Changing a minibinder against Falsibacillus GTP cyclohydrolase

Target sequence: MLIVDLDFKHPNQEMEQIHEQHLKFLKKYYENKTFMTSGPKLSANGGIIVAGNISRARLEEILKEDPYYQNGFMEFRIIEFSSTLVSSDIGVFFQEEIV

Starting binder, 68 residues: MSLAEQIKAVAERVENSETPEEAQRLFVEAIELIQRYREEGGDMDDLMHLTGVVMMANIRFERRMAAQ

Predicted complex (target, then binder):
């Protein structure tokens, strides 16, 4: 699984003007199930994306499609990990087979 | 007031906060209302828009504080 830590850089009024393009980017990768969940950090300085079923290298390519990244309004880092331990309750929510 | 209108009202209060502590509390309040909107069946387009409104309000607050 992959965790994306997003930080805003020098945000300004131009971000508002490209926000719709950013939303189209997000919708694309939710629709194809690359992004599992995302949201703002409660510190308000950026966001988190959880991605699965994808390589780190491919995810990096995808994140560079984001208009916010392309216009220099955010940076990202990727944390790759193996979910070797999973709660049985979470498995039910994702409709995974629990072995 | 609708839940979407409540979220926008709290976002305006974030932008107009006088302290970072006030802005943080109001930011968290707005995010919790957005999560409630999702739980009540709010559609993805609305959730994305409302989250953007709250994030932009906080960015405007932070820029105003930095200018002091």
């Amino acid at each position: 699984m992959l965790i994306v830590d997003l930080d805003f850089k020098h945000p300004n009024q131009e971000m508002e003007q490209i926000h719709e393009q950013h939303l189209k980017f997000l919708k694309k990768y939710y629709e194809n199930k690359t992004f599992m969940t995302s949201g703002p950090k409660l510190s308000a300085n950026g966001g988190i994306i959880v991605a699965g079923n994808i390589s780190r290298a491919r995810l990096e390519e995808i994140l560079k499609e984001d208009p916010y990244y392309q216009n220099g309004f955010m940076e990202f880092r990727i944390i790759e990990f193996s979910s070797t331990l999973v709660s049985s309750d979470i498995g039910v929510f994702f409709q995974e087979e629990i072995v | 007031m609708s839940l979407a209108e409540q979220i926008k009202a709290v976002a305006e209060r974030v932008e107009n906060s006088e302290t970072p502590e006030e802005a943080q509390r109001l930011f968290v309040e707005a995010i919790e209302l957005i999560q409630r909107y999702r739980e009540e069946g709010g559609d993805m387009d609305d959730l994305m828009h409302l989250t953007g409104v709250v994030m932009m309000a906080n960015i405007r607050f932070e820029r105003r504080m930095a200018a002091q």

The binder's second and third helices meet the target's strand residues Phe8 and Pro40, its loops at Pro11–Asn12 and Leu42–Ala44, and a helical surface running from Met15 to Tyr30. All structures and outcomes here come from computer modelling, and none was measured in a laboratory.

Each variant is made from, and compared with, the best design so far, called the incumbent. Changed residues are always the binder's, and the partners they touch are the target's.

1. What do F27H, G52L, N58D and R60K do together? Phe27 rests against the target's Leu42 and Ala44, Gly52 grazes His19, Asn58 grazes Ala44, and Arg60 forms a salt bridge with Glu16. Result: Predicted binding weakens greatly. His27 keeps Leu42 and hydrogen-bonds to the Lys41 backbone, Leu52 meets His19, His22 and Leu23, Asp58 has no steady partner, and Lys60 keeps the bridge. The new contacts may not repay the loss of a nonpolar ring.

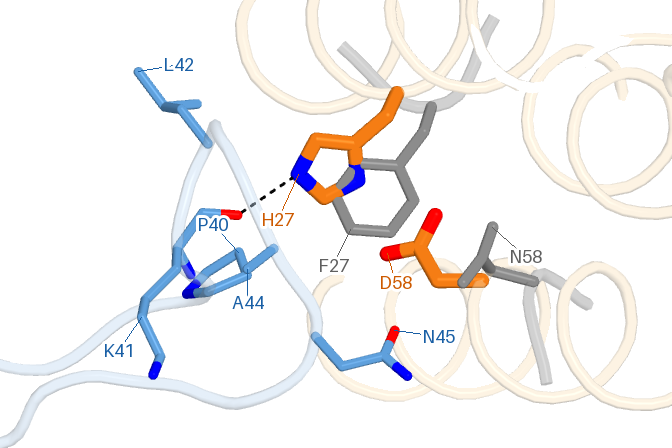
F27H and N58D near the target's Lys41, Leu42 and Ala44, with old side chains gray, new ones orange and target residues blue. Only one of the repeated predictions is pictured each time, with dashes for its possible hydrogen bonds; the discussion ignores those that don't recur across predictions.

2. Phe27 covers the target's Leu42 and Ala44, while Ile59 lies against Pro11 and Met15. How do F27L and I59M fare? Result: The pair is predicted to weaken binding. Met59 keeps both partners, but Leu27 only brushes Leu42, suggesting that leucine is too small to replace the ring.

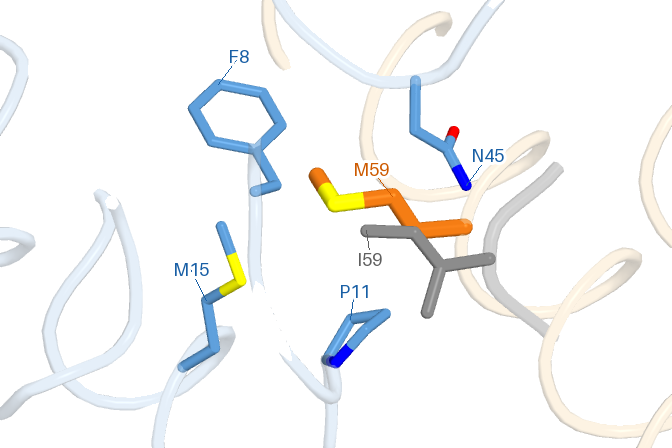
I59M with the target's Phe8, Pro11 and Met15.

3. What follows from D45N and M56V, given that Asp45 pairs with the target's Lys27 and Met56 touches Met15 and Glu16? Result: Modelled binding weakens. Asn45 offers Lys27 a hydrogen bond in place of a salt bridge, and the shorter Val56 reaches only Glu16. Either loss could be responsible.

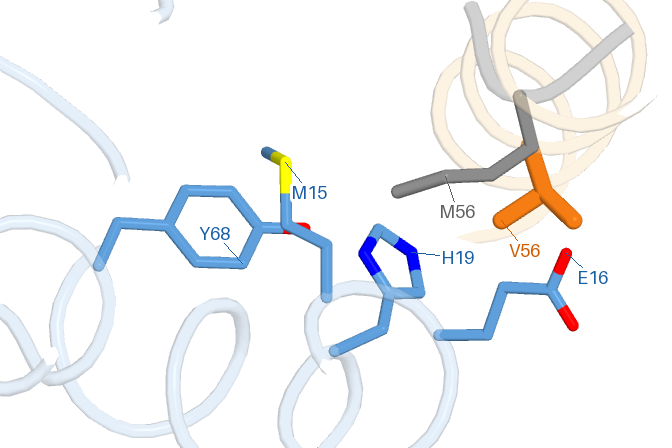
M56V beside the target's Met15, Glu16 and His19.

4. Met48 sits among the target's Leu23, Leu26 and Lys27, and Asn58 skims Ala44. What is the effect of M48K with N58M? Result: Binding is predicted to weaken sharply, and the binder cannot be placed reliably. A positive charge among leucines and beside another lysine is a plausible cause.

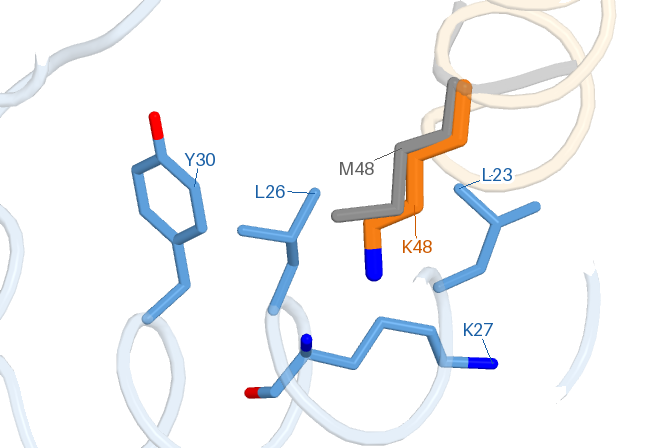
M48K, laid onto the incumbent's pose, with the target's Leu23, Leu26 and Lys27.

5. How does the binder respond to D45H and T51S? Asp45 bridges to the target's Lys27, and Thr51 leans on Pro40. Result: The prediction is weaker binding. His45 only grazes Glu20 and Leu23, and Ser51 has no lasting contact. Losing the charge pair and threonine's methyl group may both matter.

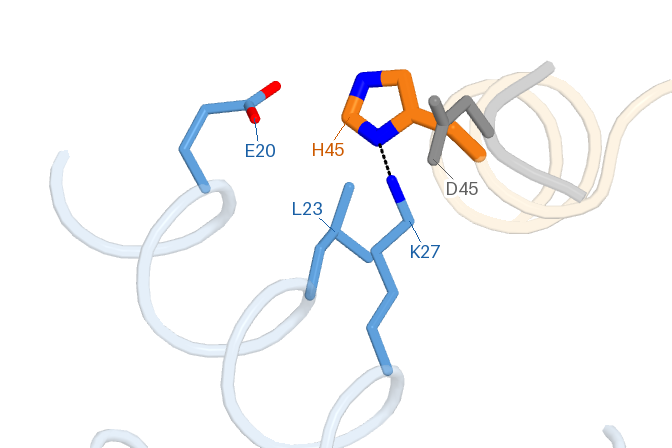
D45H near the target's Glu20, Leu23 and Lys27.

6. What about A30G, M48L, M55F and R63I? Ala30 has no steady partner. Met48 touches the target's Leu23, Leu26 and Lys27, Met55 touches Phe8 and Pro40, and Arg63 touches Asn12. Result: The changes are predicted to strengthen binding, and this variant becomes the incumbent. Phe55 fits against Phe8, Met15, His19 and Tyr68, Ile63 adds Pro11, and Leu48 retains Leu26 and Lys27. Gly30 stays out of contact. Broader nonpolar packing may outweigh the loosened hold on Leu42, though no single change can take the credit.

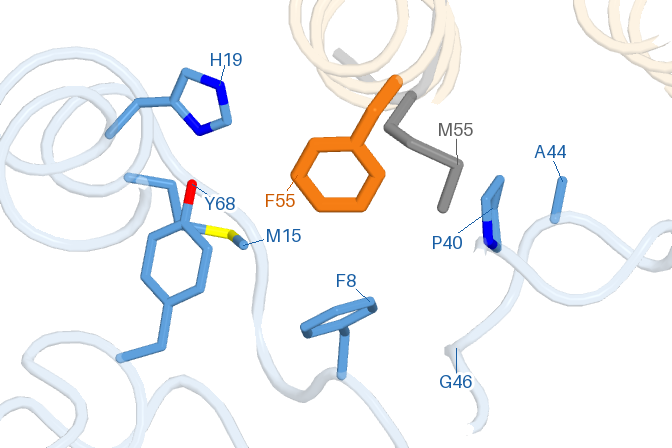
M55F among the target's Phe8, Met15, His19, Pro40 and Tyr68.

7. Ser2, in a loop, makes no steady contact, while Ile59 meets the target's Pro11 and Met15. What do S2T and I59P bring? Result: Computed binding weakens. Thr2 remains free, Pro59 touches Phe8 instead, and the binder's Phe55 loses Met15 and Tyr68. Proline lacks the backbone hydrogen that a helix needs and probably distorts this one.

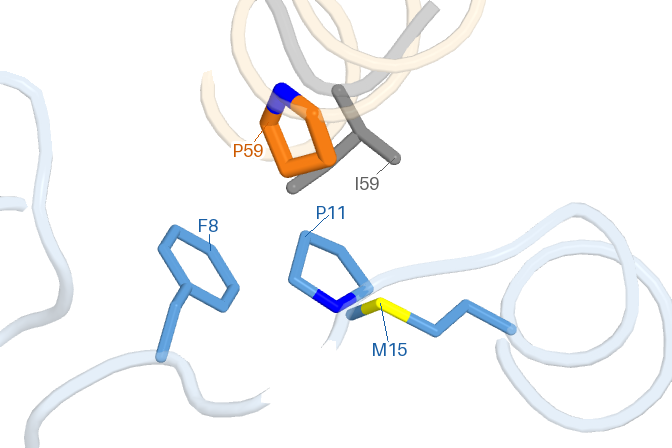
I59P with the target's Phe8, Pro11 and Met15.

8. How do H49G and I59V compare with the incumbent? His49 has no steady partner, and Ile59 spans the target's Pro11 and Met15. Result: Predicted binding is about the same, so the incumbent stays. Gly49 makes no contact and Val59 keeps Met15. A smaller nonpolar side chain seems adequate at 59.

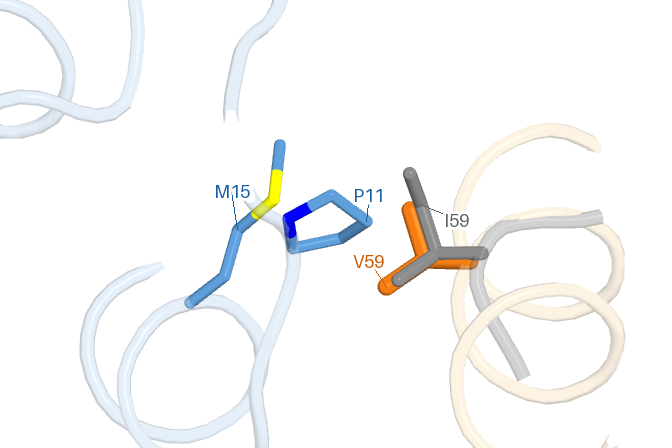
I59V beside the target's Pro11 and Met15.

9. Ile31 lies across the target's Pro40 and Leu42, and Met56 now lies along Glu16 and His19. What happens with I31F and M56K? Result: The variant is predicted to weaken binding. Lys56 keeps both partners and adds a salt bridge to Glu20, but Phe31 loses Leu42. The binder also loses contacts with Leu26 and Pro11, so a shifted fit may cost more than the bridge provides.

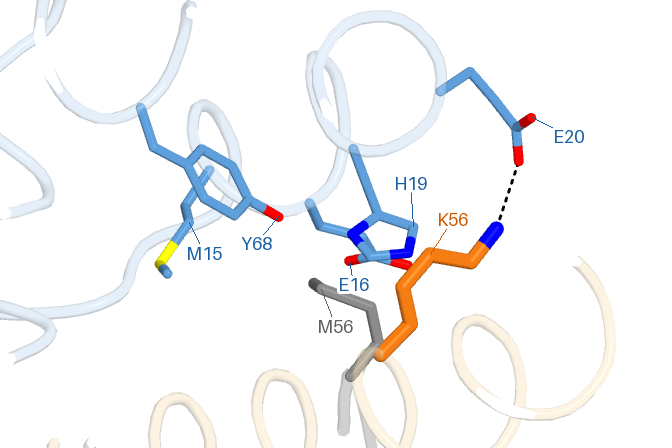
M56K near the target's Glu16, His19 and Glu20.

10. What comes of M44Y and I59K, where Met44 touches the target's Lys27 and Tyr30, and Ile59 touches Pro11 and Met15? Result: Binding is expected to weaken. Tyr44 keeps only Tyr30, and the binder's Leu48 also loses Lys27. Lys59 retains its partners and hydrogen-bonds to the Ala44 backbone, but its charge may suit these nonpolar neighbours poorly.

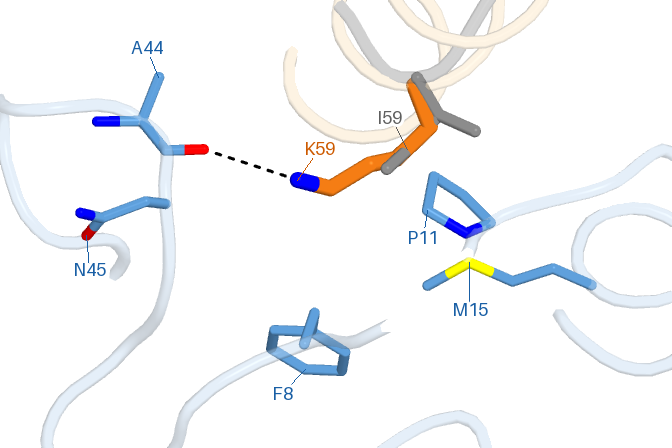
I59K with the target's Pro11, Met15 and Ala44.

11. T51V removes a hydroxyl and F55Y adds one. With Thr51 on the target's Pro40, and Phe55 among Phe8, Met15, His19 and Tyr68, what follows? Result: Predicted binding falls steeply. Val51 keeps Pro40. Tyr55 holds Phe8, touches Pro40 and hydrogen-bonds to the Gly46 backbone, but leaves Met15, His19 and Tyr68. Satisfying the hydroxyl may pull the ring out of its pocket.

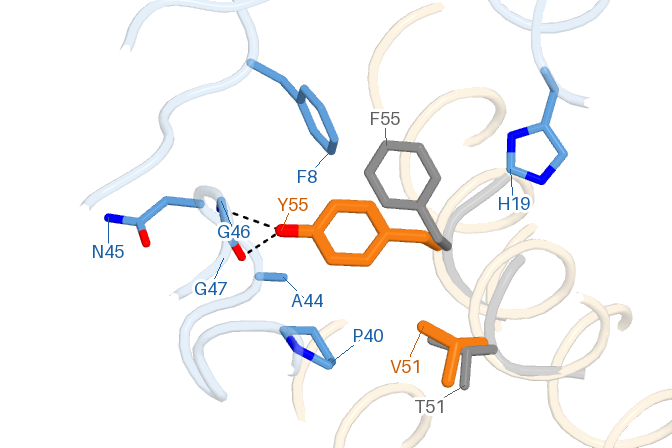
F55Y and T51V near the target's Phe8, His19, Pro40 and Gly46.

12. How do Q24M, M56Q, R60K and I63R fare? Gln24 grazes the target's Leu42 and Ser43, Met56 touches Glu16 and His19, Arg60 bridges to Glu16, and Ile63 covers Pro11 and Asn12. Result: Modelled binding is far weaker, with no dependable placement of the binder. Making positions 56 and 63 polar may undermine the packing, but there are no reliable contacts to confirm this.

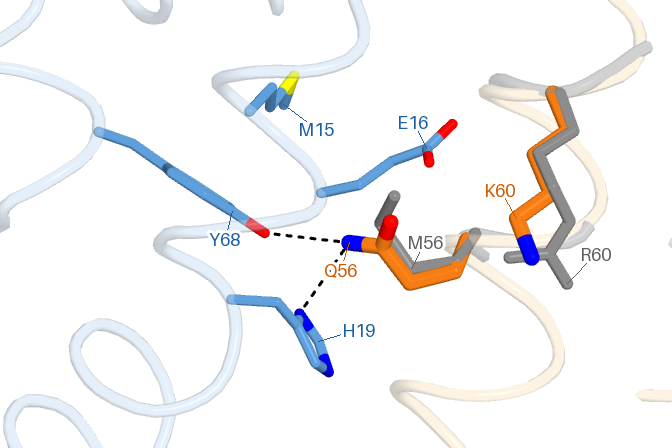
M56Q and R60K beside the target's Met15, Glu16 and His19.

13. Ile31 rests on the target's Pro40 and Leu42, and Glu62 brushes Pro11 and Ala44. What do I31E and E62Q do? Result: Little changes in predicted binding, and the incumbent stands. The binder's Glu31 keeps both partners, and Gln62 settles against Pro11. Glutamate's carbon stem may supply the packing while its charge stays exposed.

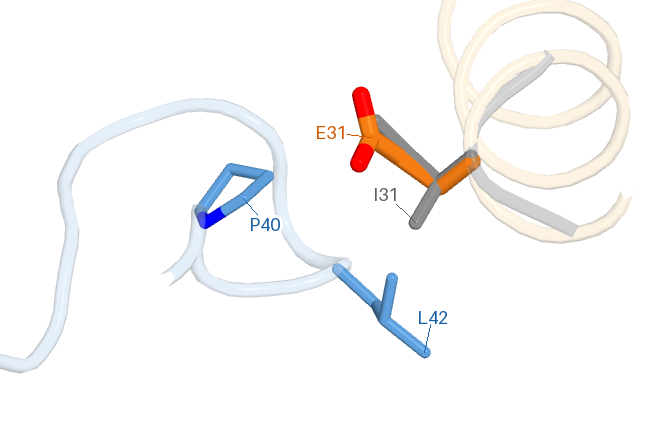
I31E with the target's Pro40 and Leu42.

14. What is the effect of F55M and I59M? Phe55 contacts the target's Phe8, Met15, His19 and Tyr68, and Ile59 contacts Pro11 and Met15. Result: Predicted binding holds level, and neither change is kept. Met55 touches Phe8 and Pro40, Met59 touches Met15 and Glu16, and the binder's Gln24 and Phe27 regain Leu42. In this combination the ring at 55 appears dispensable.

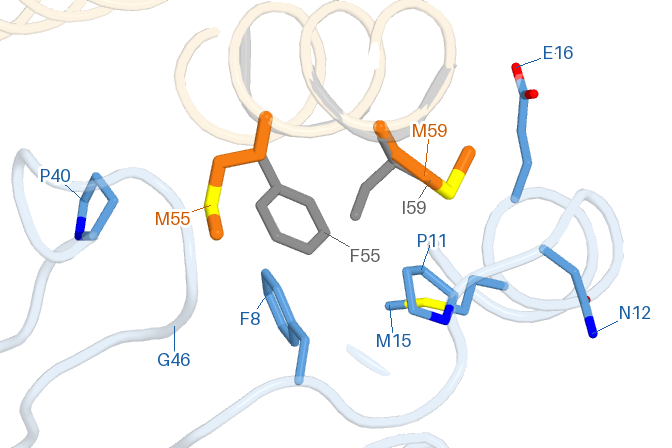
F55M and I59M near the target's Phe8, Met15, Glu16 and Pro40.

15. Consider F27L, L48V, F55L and N58L. Phe27 now touches the target's Pro40 and Ala44, Leu48 touches Leu26 and Lys27, Phe55 occupies the pocket by Phe8, and Asn58 skims Ala44. What happens? Result: The set is predicted to weaken binding greatly. Leu27 only grazes Pro40 and Lys41, Val48 reaches just Leu23, Leu55 keeps only Phe8 and His19, and Leu58 has no steady partner. Shrinking several nonpolar side chains together probably leaves gaps.

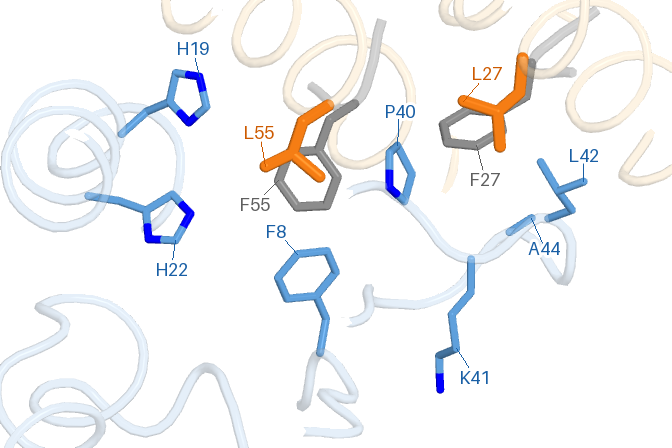
F55L and F27L among the target's Phe8, His19, Pro40, Lys41 and Ala44.

16. Met44 meets the target's Lys27 and Tyr30, and Glu62 lightly touches Pro11 and Ala44. How do M44L and E62K fare? Result: Predicted binding strengthens, making this the new incumbent. Leu44 keeps Tyr30, Lys62 hydrogen-bonds to the target's Ala44 backbone, and the binder's Gln24 settles against Ser43. Unlike glutamate, lysine can donate a hydrogen bond to a carbonyl, which may explain part of the gain.

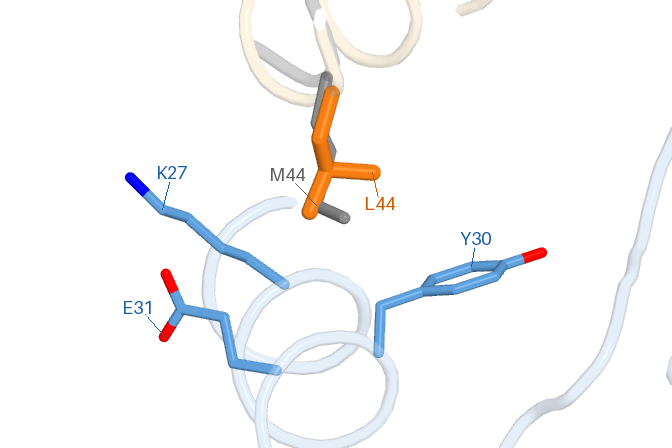
M44L beside the target's Lys27, Tyr30 and Glu31.

17. What do D45L and L48Y bring, when Asp45 pairs with the target's Lys27 and Leu48 touches Leu23, Leu26 and Lys27? Result: Computed binding weakens severely. Leu45 hardly reaches Lys27. Tyr48 leaves both leucines and contacts Lys27 and Tyr30, while the binder's Leu44 loses Tyr30. The missing salt bridge and an oversized ring are both likely costs.

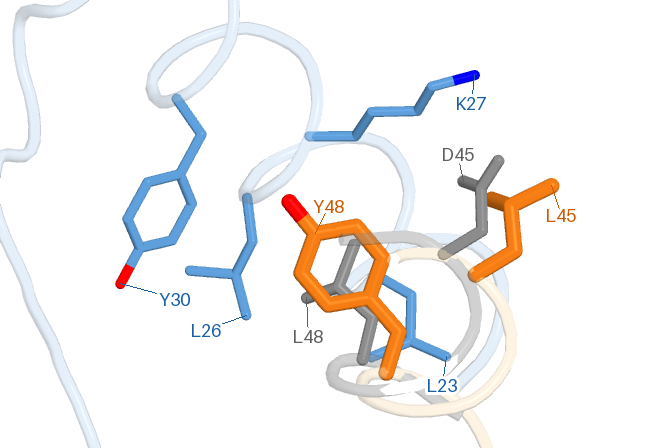
L48Y and D45L with the target's Leu23, Leu26, Lys27 and Tyr30.

18. How about V28F, D45E, M56Q and I59K? Val28 touches the target's Leu42, Asp45 bridges to Lys27, Met56 meets Glu16 and His19, and Ile59 meets Pro11 and Met15. Result: Much weaker binding is predicted. Phe28 adds Pro40 and Ala44, and Glu45 keeps the bridge. Gln56 loses Glu16, while Lys59 trades Pro11 for Phe8 and a hydrogen bond to Tyr68. Polar groups near Met15 may again be costly.

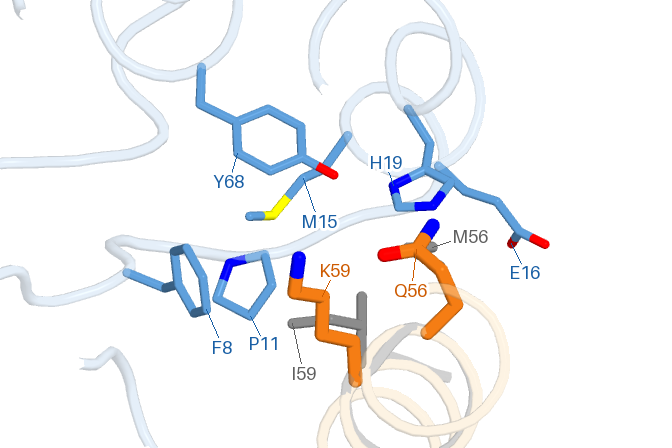
M56Q and I59K near the target's Phe8, Met15, Glu16, His19 and Tyr68.

19. Neither Ile34 nor Val53 steadily touches the target. What follows from I34V and V53A? Result: The pair is predicted to strengthen binding and is kept. Neither new residue contacts the target, but the binder's His49 now hydrogen-bonds to Glu20 and touches Leu23, which Leu48 releases, and Arg60 lies closer against Glu16. The cause is unclear, though the smaller side chains may let the helices settle differently.

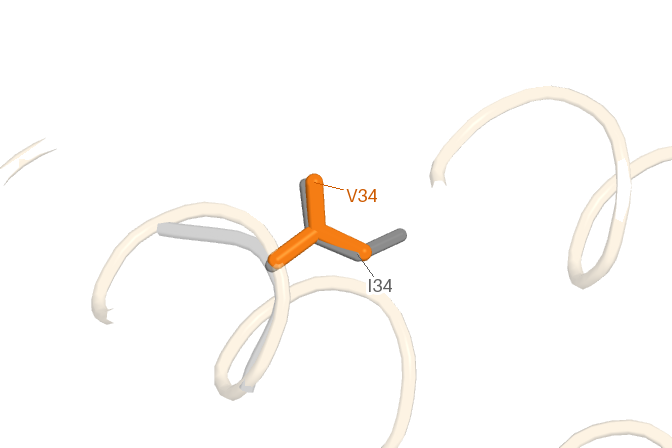
I34V, with no target residue close enough to be drawn.

Variant 19 is the best design overall. It carries A30G, I34V, M44L, M48L, V53A, M55F, E62K and R63I, has a confidently modelled interface, and is predicted to bind far more strongly than the starting binder.

Final sequence: MSLAEQIKAVAERVENSETPEEAQRLFVEGIELVQRYREEGGDLDDLLHLTGAVFMANIRFKIRMAAQ

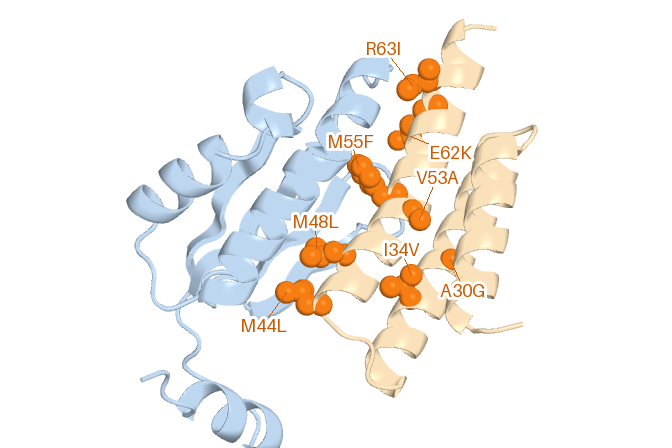
The whole final complex, with the target pale blue, the binder pale orange and side chains that differ from the start as orange spheres.

What does this target want from a binder? The predictions favor a nonpolar face along the third helix. Leucine or methionine suits position 44, against the target's Tyr30, and position 48, against Leu26 and Lys27. Phenylalanine or methionine suits 55, beside Phe8. They also favor threonine at 51 on Pro40, methionine at 56 along Glu16 and His19, isoleucine or a similar nonpolar residue at 59 by Met15, and isoleucine at 63 over Pro11 and Asn12. On the second helix, Phe27, Val28 and Ile31 cover the target's Pro40–Ala44 stretch, and position 31 also tolerates glutamate.

Around this core, the favored design pairs the binder's Asp45 with the target's Lys27, Arg60 with Glu16, and His49 with Glu20. Its Gln24 hydrogen-bonds to the target's backbone at Leu42, as do Asn58 and Lys62 at Ala44.

The predictions disfavor replacing Phe27 or Asp45, putting lysine, valine or tyrosine at 48, tyrosine at 55, polar residues at 56, and proline or lysine at 59. Every variant combines changes, so these preferences are inferences. An extra hydrogen bond or salt bridge often fails to make up for disturbed packing, while changes away from the interface can still improve the modelled fit.